# Interface variants of a minibinder against homoserine O-acetyltransferase

The surface covered by the binder on this bacterial homoserine O-acetyltransferase comprised a helical face rich in aromatic and aliphatic side chains, a neighbouring strand, and loops that included both ends of the target chain. The binder was a helical protein of 93 residues.

Target sequence: MYYHYGVPKYLLEKKLFGVFPHKSIDRFHPMMRGLDDVFYVPHSRHTEIRMEDIAKVKDLQILSYSEMAGVHLISDMDCRNFFLTGHSEYDQDTLAKEYFRDADKGLDIDLPYGYFPNDDVNMLPIVKWRSAANLFFTNWLNYFVYQRTPYDLTNSLQ

Starting binder sequence: GLSLKEYRRRFKERLREMRRALDRMGDDSDRFRRYRRAVDRMLRRLDDEDFARAFFNGEVGDDDEDLREMMKLFLYLDSHADEFPDVNESLFN

Here is the predicted structure of the unmutated complex.
Amino acid sequence: MYYHYGVPKYLLEKKLFGVFPHKSIDRFHPMMRGLDDVFYVPHSRHTEIRMEDIAKVKDLQILSYSEMAGVHLISDMDCRNFFLTGHSEYDQDTLAKEYFRDADKGLDIDLPYGYFPNDDVNMLPIVKWRSAANLFFTNWLNYFVYQRTPYDLTNSLQ
Amino acid sequence: GLSLKEYRRRFKERLREMRRALDRMGDDSDRFRRYRRAVDRMLRRLDDEDFARAFFNGEVGDDDEDLREMMKLFLYLDSHADEFPDVNESLFN
């Protein structure tokens, strides 16, 4: 974001850590196709970017956000660049590994939000972000890799 | 419309750009080794016309291991776009 558009990063007072509910801003945008009204994304970060700084950049649009986690998916207006603040690539146990690594070192780390059922570290985490992750990837393939031309790929490839 | 040959060429070029980003990182962790192997295998698999046709028709399933690792790499690179500005532009051009 900074090197492309000069959008600064700010340090958070506390690590944003967990699995958070998100919403689409423009649900008709091709990248947002098929997402539920609320979808989930893992976050593990010490910095943020702010909506007001992105709003000053005429070539950027925000496609999704979380009231708890902030800005999520940003695109330029030509859809040539996409930026994510979350980690939809995480496995079931990625946040658990980060938590126990830091806790075992005696670091002051909170339980990840919305991750362990009932905040019980002995419970297996429920993956709530797999479908959204798959949709981001398949929407990207379908609309921005295959469909940069105006023609239907399935008819052209026979 | 575009031929299978042209879609294959475009997508392979994007995979090569992702591969170059992995090389510039120099990270030899198990995660990035899996990404590199998946990209290298996908580049070879796309030379098979039957596979390429299935892939561009959306017929390769979500349980394909190379496709899953490529998805993770795509999401990773988008999360780190400031570290890889040339690759981010290339992925969508």
């Amino acid at each position: 974001m900074y090197y492309h558009y000069g959008v600064p990063k700010y340090l958070l007072e506390k690590k944003l850590f967990g699995v958070f509910p998100h919403k689409s801003i423009d649900r008709f945008h091709p990248m947002m196709r098929g997402l539920d009204d609320v979808f989930y994304v893992p976050h593990s970060r010490h910095t943020e970017i702010r909506m007001e700084d992105i709003a000053k950049v005429k070539d950027l649009q925000i496609l999704s956000y979380s009231e708890m986690a902030g800005v999520h998916l940003i695109s330029d207006m030509d859809c040539r660049n996409f930026f994510l603040t979350g980690h939809s690539e995480y496995d079931q146990d990625t946040l658990a590994k980060e938590y126990f690594r830091d806790a075992d070192k005696g670091l002051d780390i909170d339980l990840p939000y919305g991750y362990f059922p009932n905040d019980d570290v002995n419970m297996l985490p429920i993956v709530k972000w797999r479908s959204a992750a798959n949709l981001f990837f398949t929407n990207w393939l379908n609309y921005f890799v295959y469909q940069r031309t105006p023609y239907d790929l399935t008819n052209s490839l026979q | 419309g575009l031929s299978l040959k042209e879609y294959r060429r475009r997508f392979k070029e994007r995979l090569r750009e992702m591969r170059r980003a992995l090389d510039r990182m120099g990270d030899d962790s198990d995660r990035f080794r899996r990404y590199r192997r998946a990209v290298d295998r996908m580049l070879r698999r796309l030379d098979d016309e039957d596979f390429a046709r299935a892939f561009f028709n959306g017929e390769v399933g979500d349980d394909d291991e190379d496709l899953r690792e490529m998805m993770k790499l795509f999401l990773y690179l988008d999360s780190h776009a400031d570290e890889f500005p040339d690759v981010n532009e290339s992925l969508f051009n």

All structures and changes in binding were predicted computationally, and none was confirmed by measurement. Each design was built on and compared with the current lead, initially the starting binder.

## 1. E89V

For the E89V variant, the predicted strength of binding stayed about the same, and the mutation was not kept. Binder Glu89, in helix 5, had hydrogen-bonded to target Asn81 through its backbone. Valine could in principle do likewise, although the variant could not be placed reliably on the target.

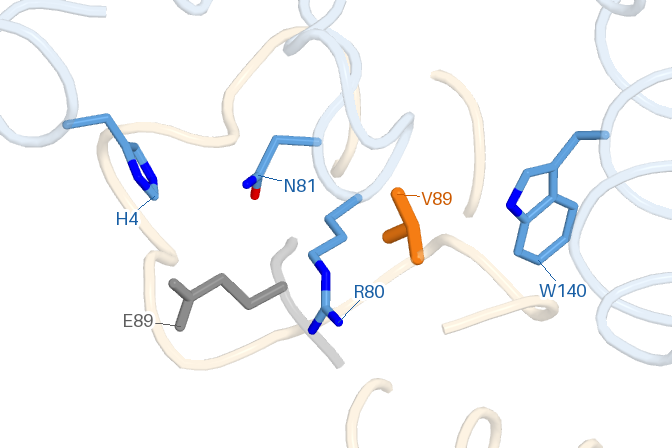
E89V laid onto the earlier pose, with the old side chain in gray, the new one in orange, and target His4, Arg80, Asn81 and Trp140 in blue. Here and below, any dashes link polar atoms that lie close in one sampled model; the text counts only contacts that most of the models share.

## 2. L75E and D78E

Binding was evaluated for L75E with D78E, and the pair was predicted to hurt it. In binder helix 4, Leu75 had rested against target Ser88, Glu89 and Ala133, and Asp78 against target Phe82 and Leu84. No dependable pose emerged. Added negative charge near target Glu89 may have been unfavorable, but neither mutation was tested alone, and both were dropped.

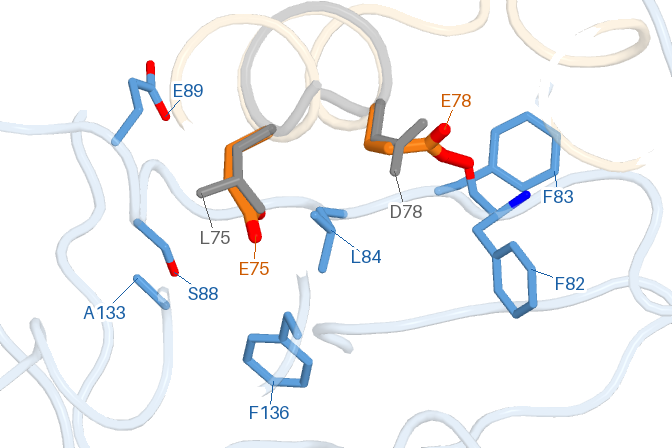
L75E and D78E with target Phe82, Leu84, Ser88, Glu89 and Ala133.

## 3. N88E

If N88E were made, binding would be expected to change little, so the current lead was retained. Asn88 in binder helix 5 had touched target Asn81, whereas the glutamate found no steady partner and the pose shifted. The original contact therefore appeared dispensable.

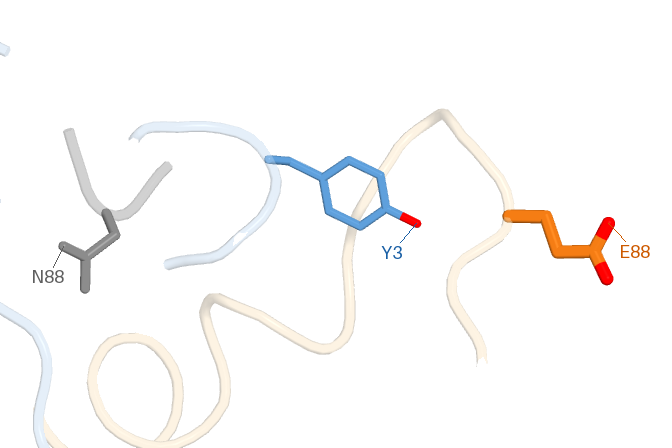
N88E and target Tyr3, with the old binder laid onto the new pose.

## 4. F11W

The verdict on F11W was a predicted destabilization of binding, and it was set aside. Phe11 in binder helix 1 had packed against target Leu141 and Val145. The larger indole may have fitted this hydrophobic patch poorly, though the modelled complex was too uncertain to show it.

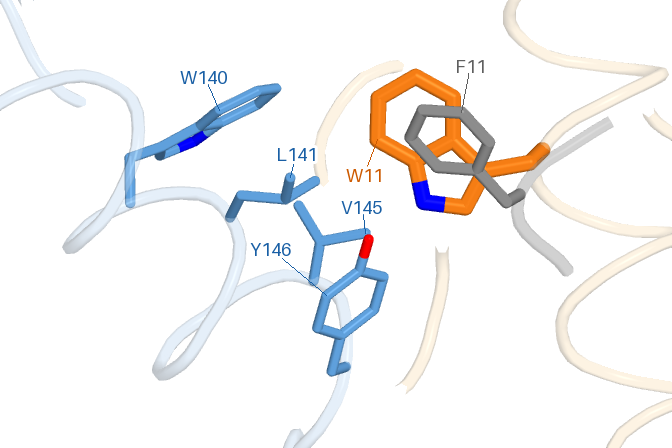
F11W with target Trp140, Leu141, Val145 and Tyr146.

## 5. N57S and S79M

The variant combining N57S and S79M underperformed the current lead in predicted binding and was not adopted. Binder Asn57, in helix 3, had only grazed target Leu153, Thr154 and Leu157, while binder Ser79, in helix 4, had hydrogen-bonded to the backbone of target Gly86. Losing the hydroxyl at position 79 was a plausible cost, but the pose was unresolved and the two effects could not be separated.

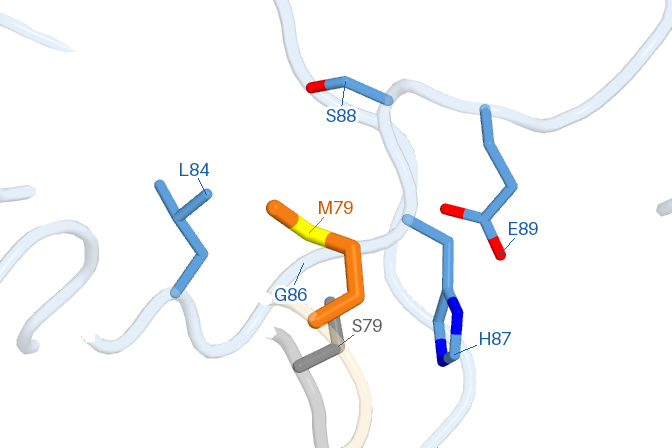
S79M with target Leu84, Gly86, His87, Ser88 and Glu89.

## 6. N57L

For the N57L variant, the computed strength of binding fell, and the current lead stood. Leucine might have seemed a match for target Leu153 and Leu157, which binder Asn57 had brushed, yet no reliable binding arrangement was obtained. These marginal contacts did not explain the loss.

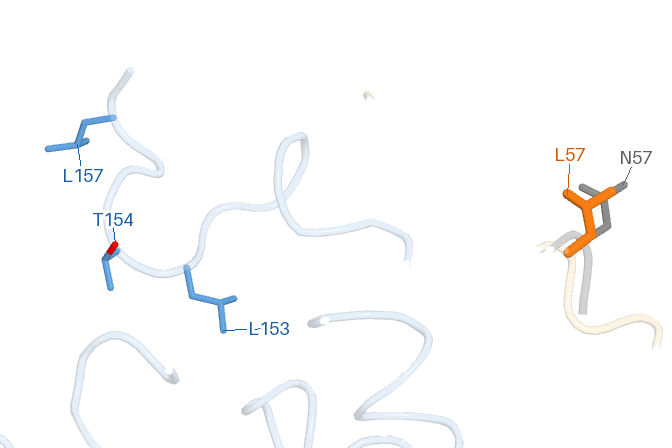
N57L with target Leu153, Thr154 and Leu157.

## 7. N88F

Binding was modelled for N88F, which neither helped nor hurt and was not carried forward. Whether the ring replaced the contact between binder Asn88 and target Asn81 was unclear, because the pose was uncertain. Together with N88E, the result suggested a tolerant position.

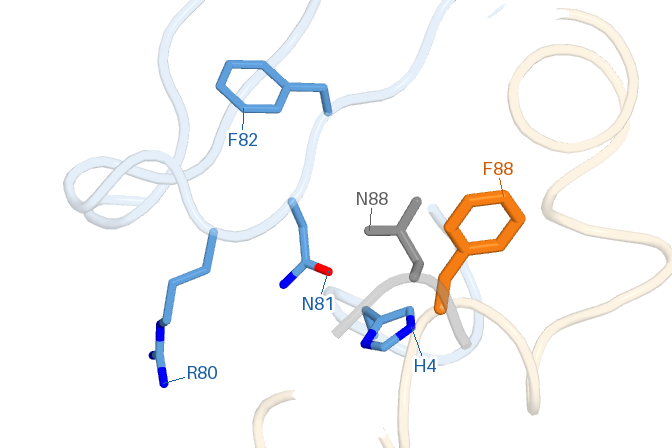
N88F with target His4, Arg80, Asn81 and Phe82.

## 8. L75D and A81E

If L75D and A81E were made, binding would be expected to suffer, so neither was kept. In binder helix 4, Leu75 had contacted target Ser88, Glu89 and Ala133, and Ala81 had lain against target Phe83. The variant lacked a trustworthy pose. As in design 2, an acid replacing Leu75 may have been repelled by target Glu89, but the larger, charged residue at binder position 81 could also have been responsible.

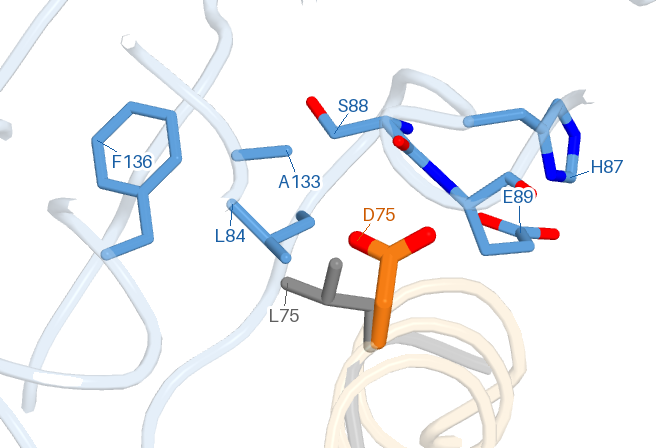
L75D laid onto the earlier pose, with target Leu84, His87, Ser88, Glu89, Ala133 and Phe136.

## 9. K72L

K72L was classed as destabilizing for predicted binding and was rejected. Lys72 in binder helix 4 had lain along target Glu89 and formed a salt bridge with target Asp91. The new contacts could not be established, but leucine cannot pair with a carboxylate, so lost charge complementarity was a likely cause.

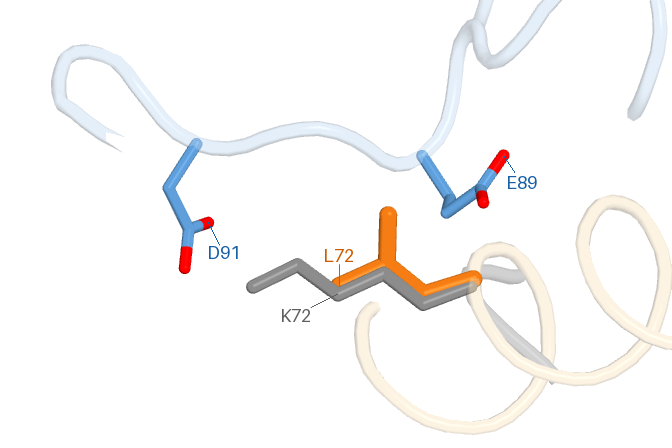
K72L with target Glu89 and Asp91.

## 10. L4F

The L4F variant's predicted binding roughly paralleled that of the current lead, which stayed in place. Leu4 in binder helix 1 had touched target Leu157, whereas phenylalanine made no lasting contact. Elsewhere, binder Tyr76, Pro85 and Asn93 gained packing against target Glu89, Tyr3 and Arg80, respectively, possibly offsetting that loss.

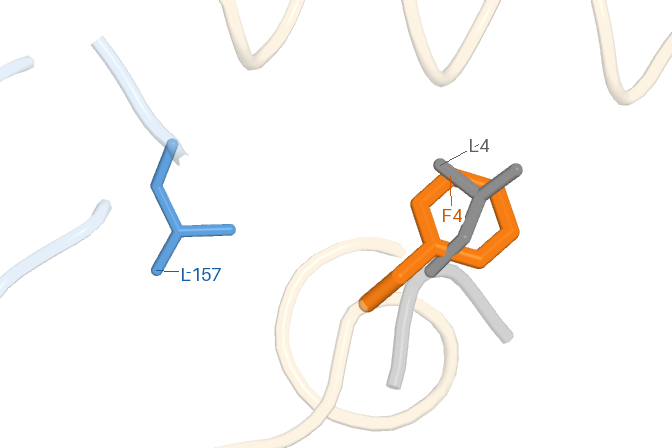
L4F with target Leu157.

## 11. Y35F

For the Y35F variant, the predicted strength of binding declined, and tyrosine was retained. Tyr35 in binder helix 2 had no consistent contact with the target, and the variant's placement was doubtful. The contacts offered no reason why removing the hydroxyl mattered.

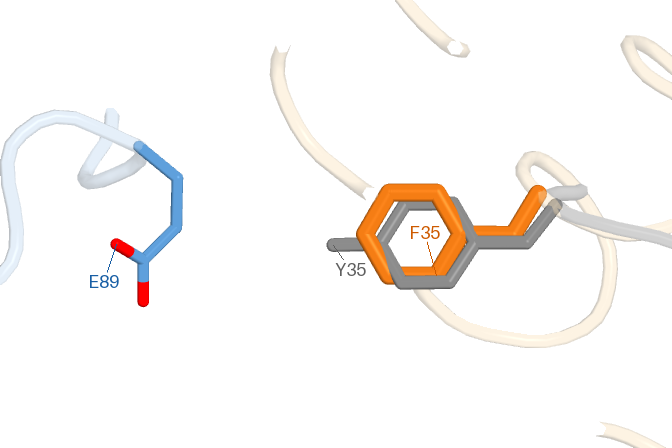
Y35F with target Glu89.

## 12. Y7T and L67V

Binding was evaluated for Y7T with L67V, and the pair was predicted to help greatly, making this design the current lead. Tyr7 in binder helix 1 had packed against target Tyr146, Leu153 and Leu157, whereas threonine only skimmed target Val145. Leu67 in binder helix 4 had met target Phe137, whereas valine had no regular partner.

The pose shifted, and binder Phe56 moved from target Tyr146 to Leu141. Binder Asp62 gained a hydrogen bond to target Asn134, and binder Tyr76 came against target Glu89. The smaller side chains may have let the binder settle more favorably, although neither mutation could be credited individually.

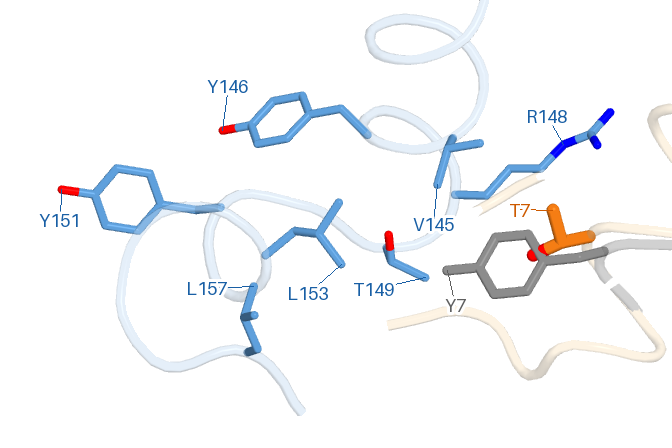
Y7T with target Val145, Tyr146, Leu153 and Leu157.

## 13. D82N

If D82N were made, binding would be expected to weaken, so aspartate was kept. In the current lead, Asp82 of binder helix 4 formed a salt bridge with target Lys9. In a shifted pose, asparagine touched target Met1 and Lys9, hydrogen-bonding to the backbone of the former and through its own backbone to the latter. Binder Thr7 also reached target Tyr146, while binder Arg14 left target Phe144. The neutral contacts apparently did not make up for the lost charge pair.

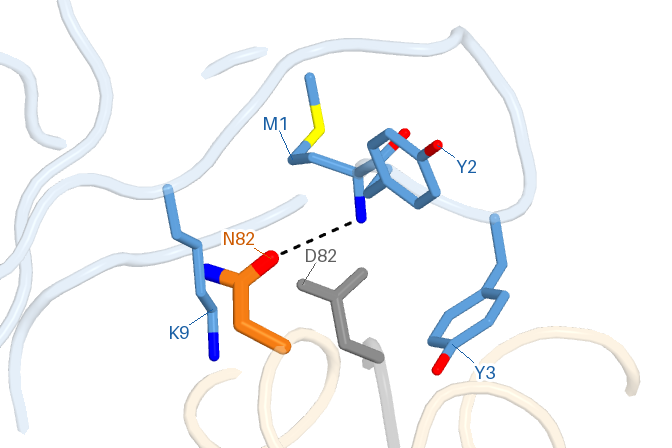
D82N with target Met1, Tyr2, Tyr3 and Lys9.

## 14. M70V

The verdict on M70V was a predicted stabilization of binding, and this design became the current lead. Both methionine and valine at this site in binder helix 4 packed against target Phe137, but the pose changed. Binder Thr7 and Phe11 gained contact with target Tyr146, and binder Arg14 moved from target Phe144 to Val145. Binder Phe11 and Phe56 lost contact with target Trp140 and Leu141, respectively. The compact valine may have preserved hydrophobic packing while allowing helix 1 to reseat.

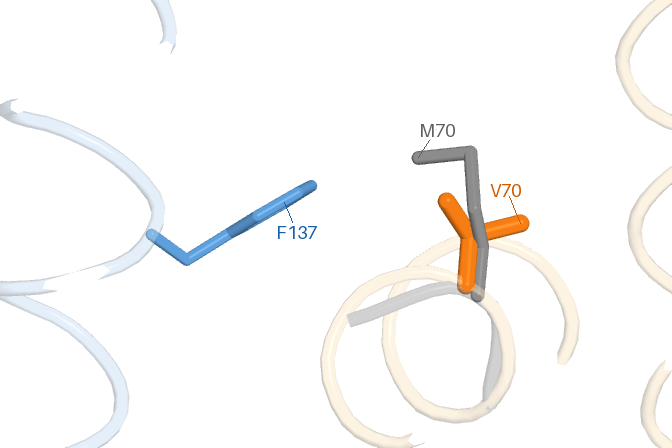
M70V with target Phe137.

## 15. D78L

The D78L variant far outperformed the current lead in predicted binding and replaced it. Like aspartate, leucine at this site in binder helix 4 lay against target Phe82 and Leu84 and shared a backbone-to-backbone hydrogen bond with Leu84. It probably suited these nonpolar neighbours better by avoiding the cost of burying a charge, which D78E in design 2 had retained.

Elsewhere, binder Arg10 gained a hydrogen bond to target Gln147, and binder Phe11 returned from target Tyr146 to Trp140. Binder Ser79 switched its hydrogen bond from target His87 to the backbone of Gly86.

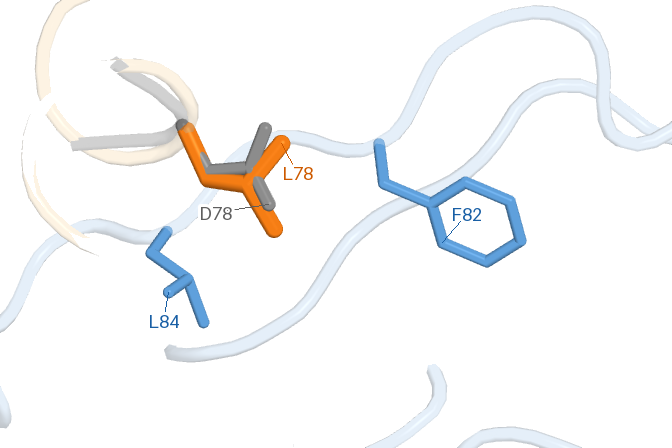
D78L with target Phe82 and Leu84.

## Final design and target preferences

Design 15 was the best overall. It carried Y7T, L67V, M70V and D78L, and its predicted binding was far better than that of the starting binder.

Final binder sequence: GLSLKETRRRFKERLREMRRALDRMGDDSDRFRRYRRAVDRMLRRLDDEDFARAFFNGEVGDDDEDVREVMKLFLYLLSHADEFPDVNESLFN

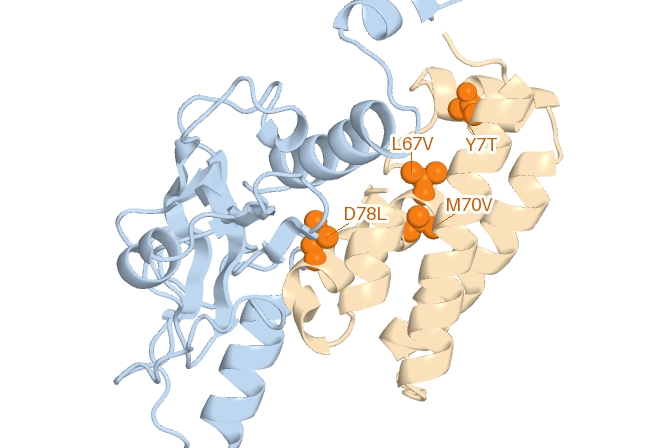
The whole final complex, with the target in pale blue, the binder in pale orange, and the side chains that differ from the start as orange spheres.

The predictions favored an interface carried by binder helix 4, with nonpolar side chains on the target's hydrophobic surface. Binder Leu78 covered target Phe82 and Leu84, while a compact Val70 joined Met71 and Phe74 of the binder around target Phe137. From helix 1, Phe11 met target Trp140, Leu141 and Val145. Smaller residues at binder positions 7 and 67 were favored as a pair.

At the target's loops, the predictions favored binder Lys72 opposite target Asp91, and aspartate over asparagine at binder position 82, although its salt bridge was absent from the final model. They disfavored tryptophan at binder position 11 and, for unclear reasons, N57L and Y35F. Acids at position 75, along with S79M and A81E, also appeared best avoided, on the weaker evidence of paired mutations. Binder positions 4, 88 and 89 tolerated the substitutions tried, with no predicted gain.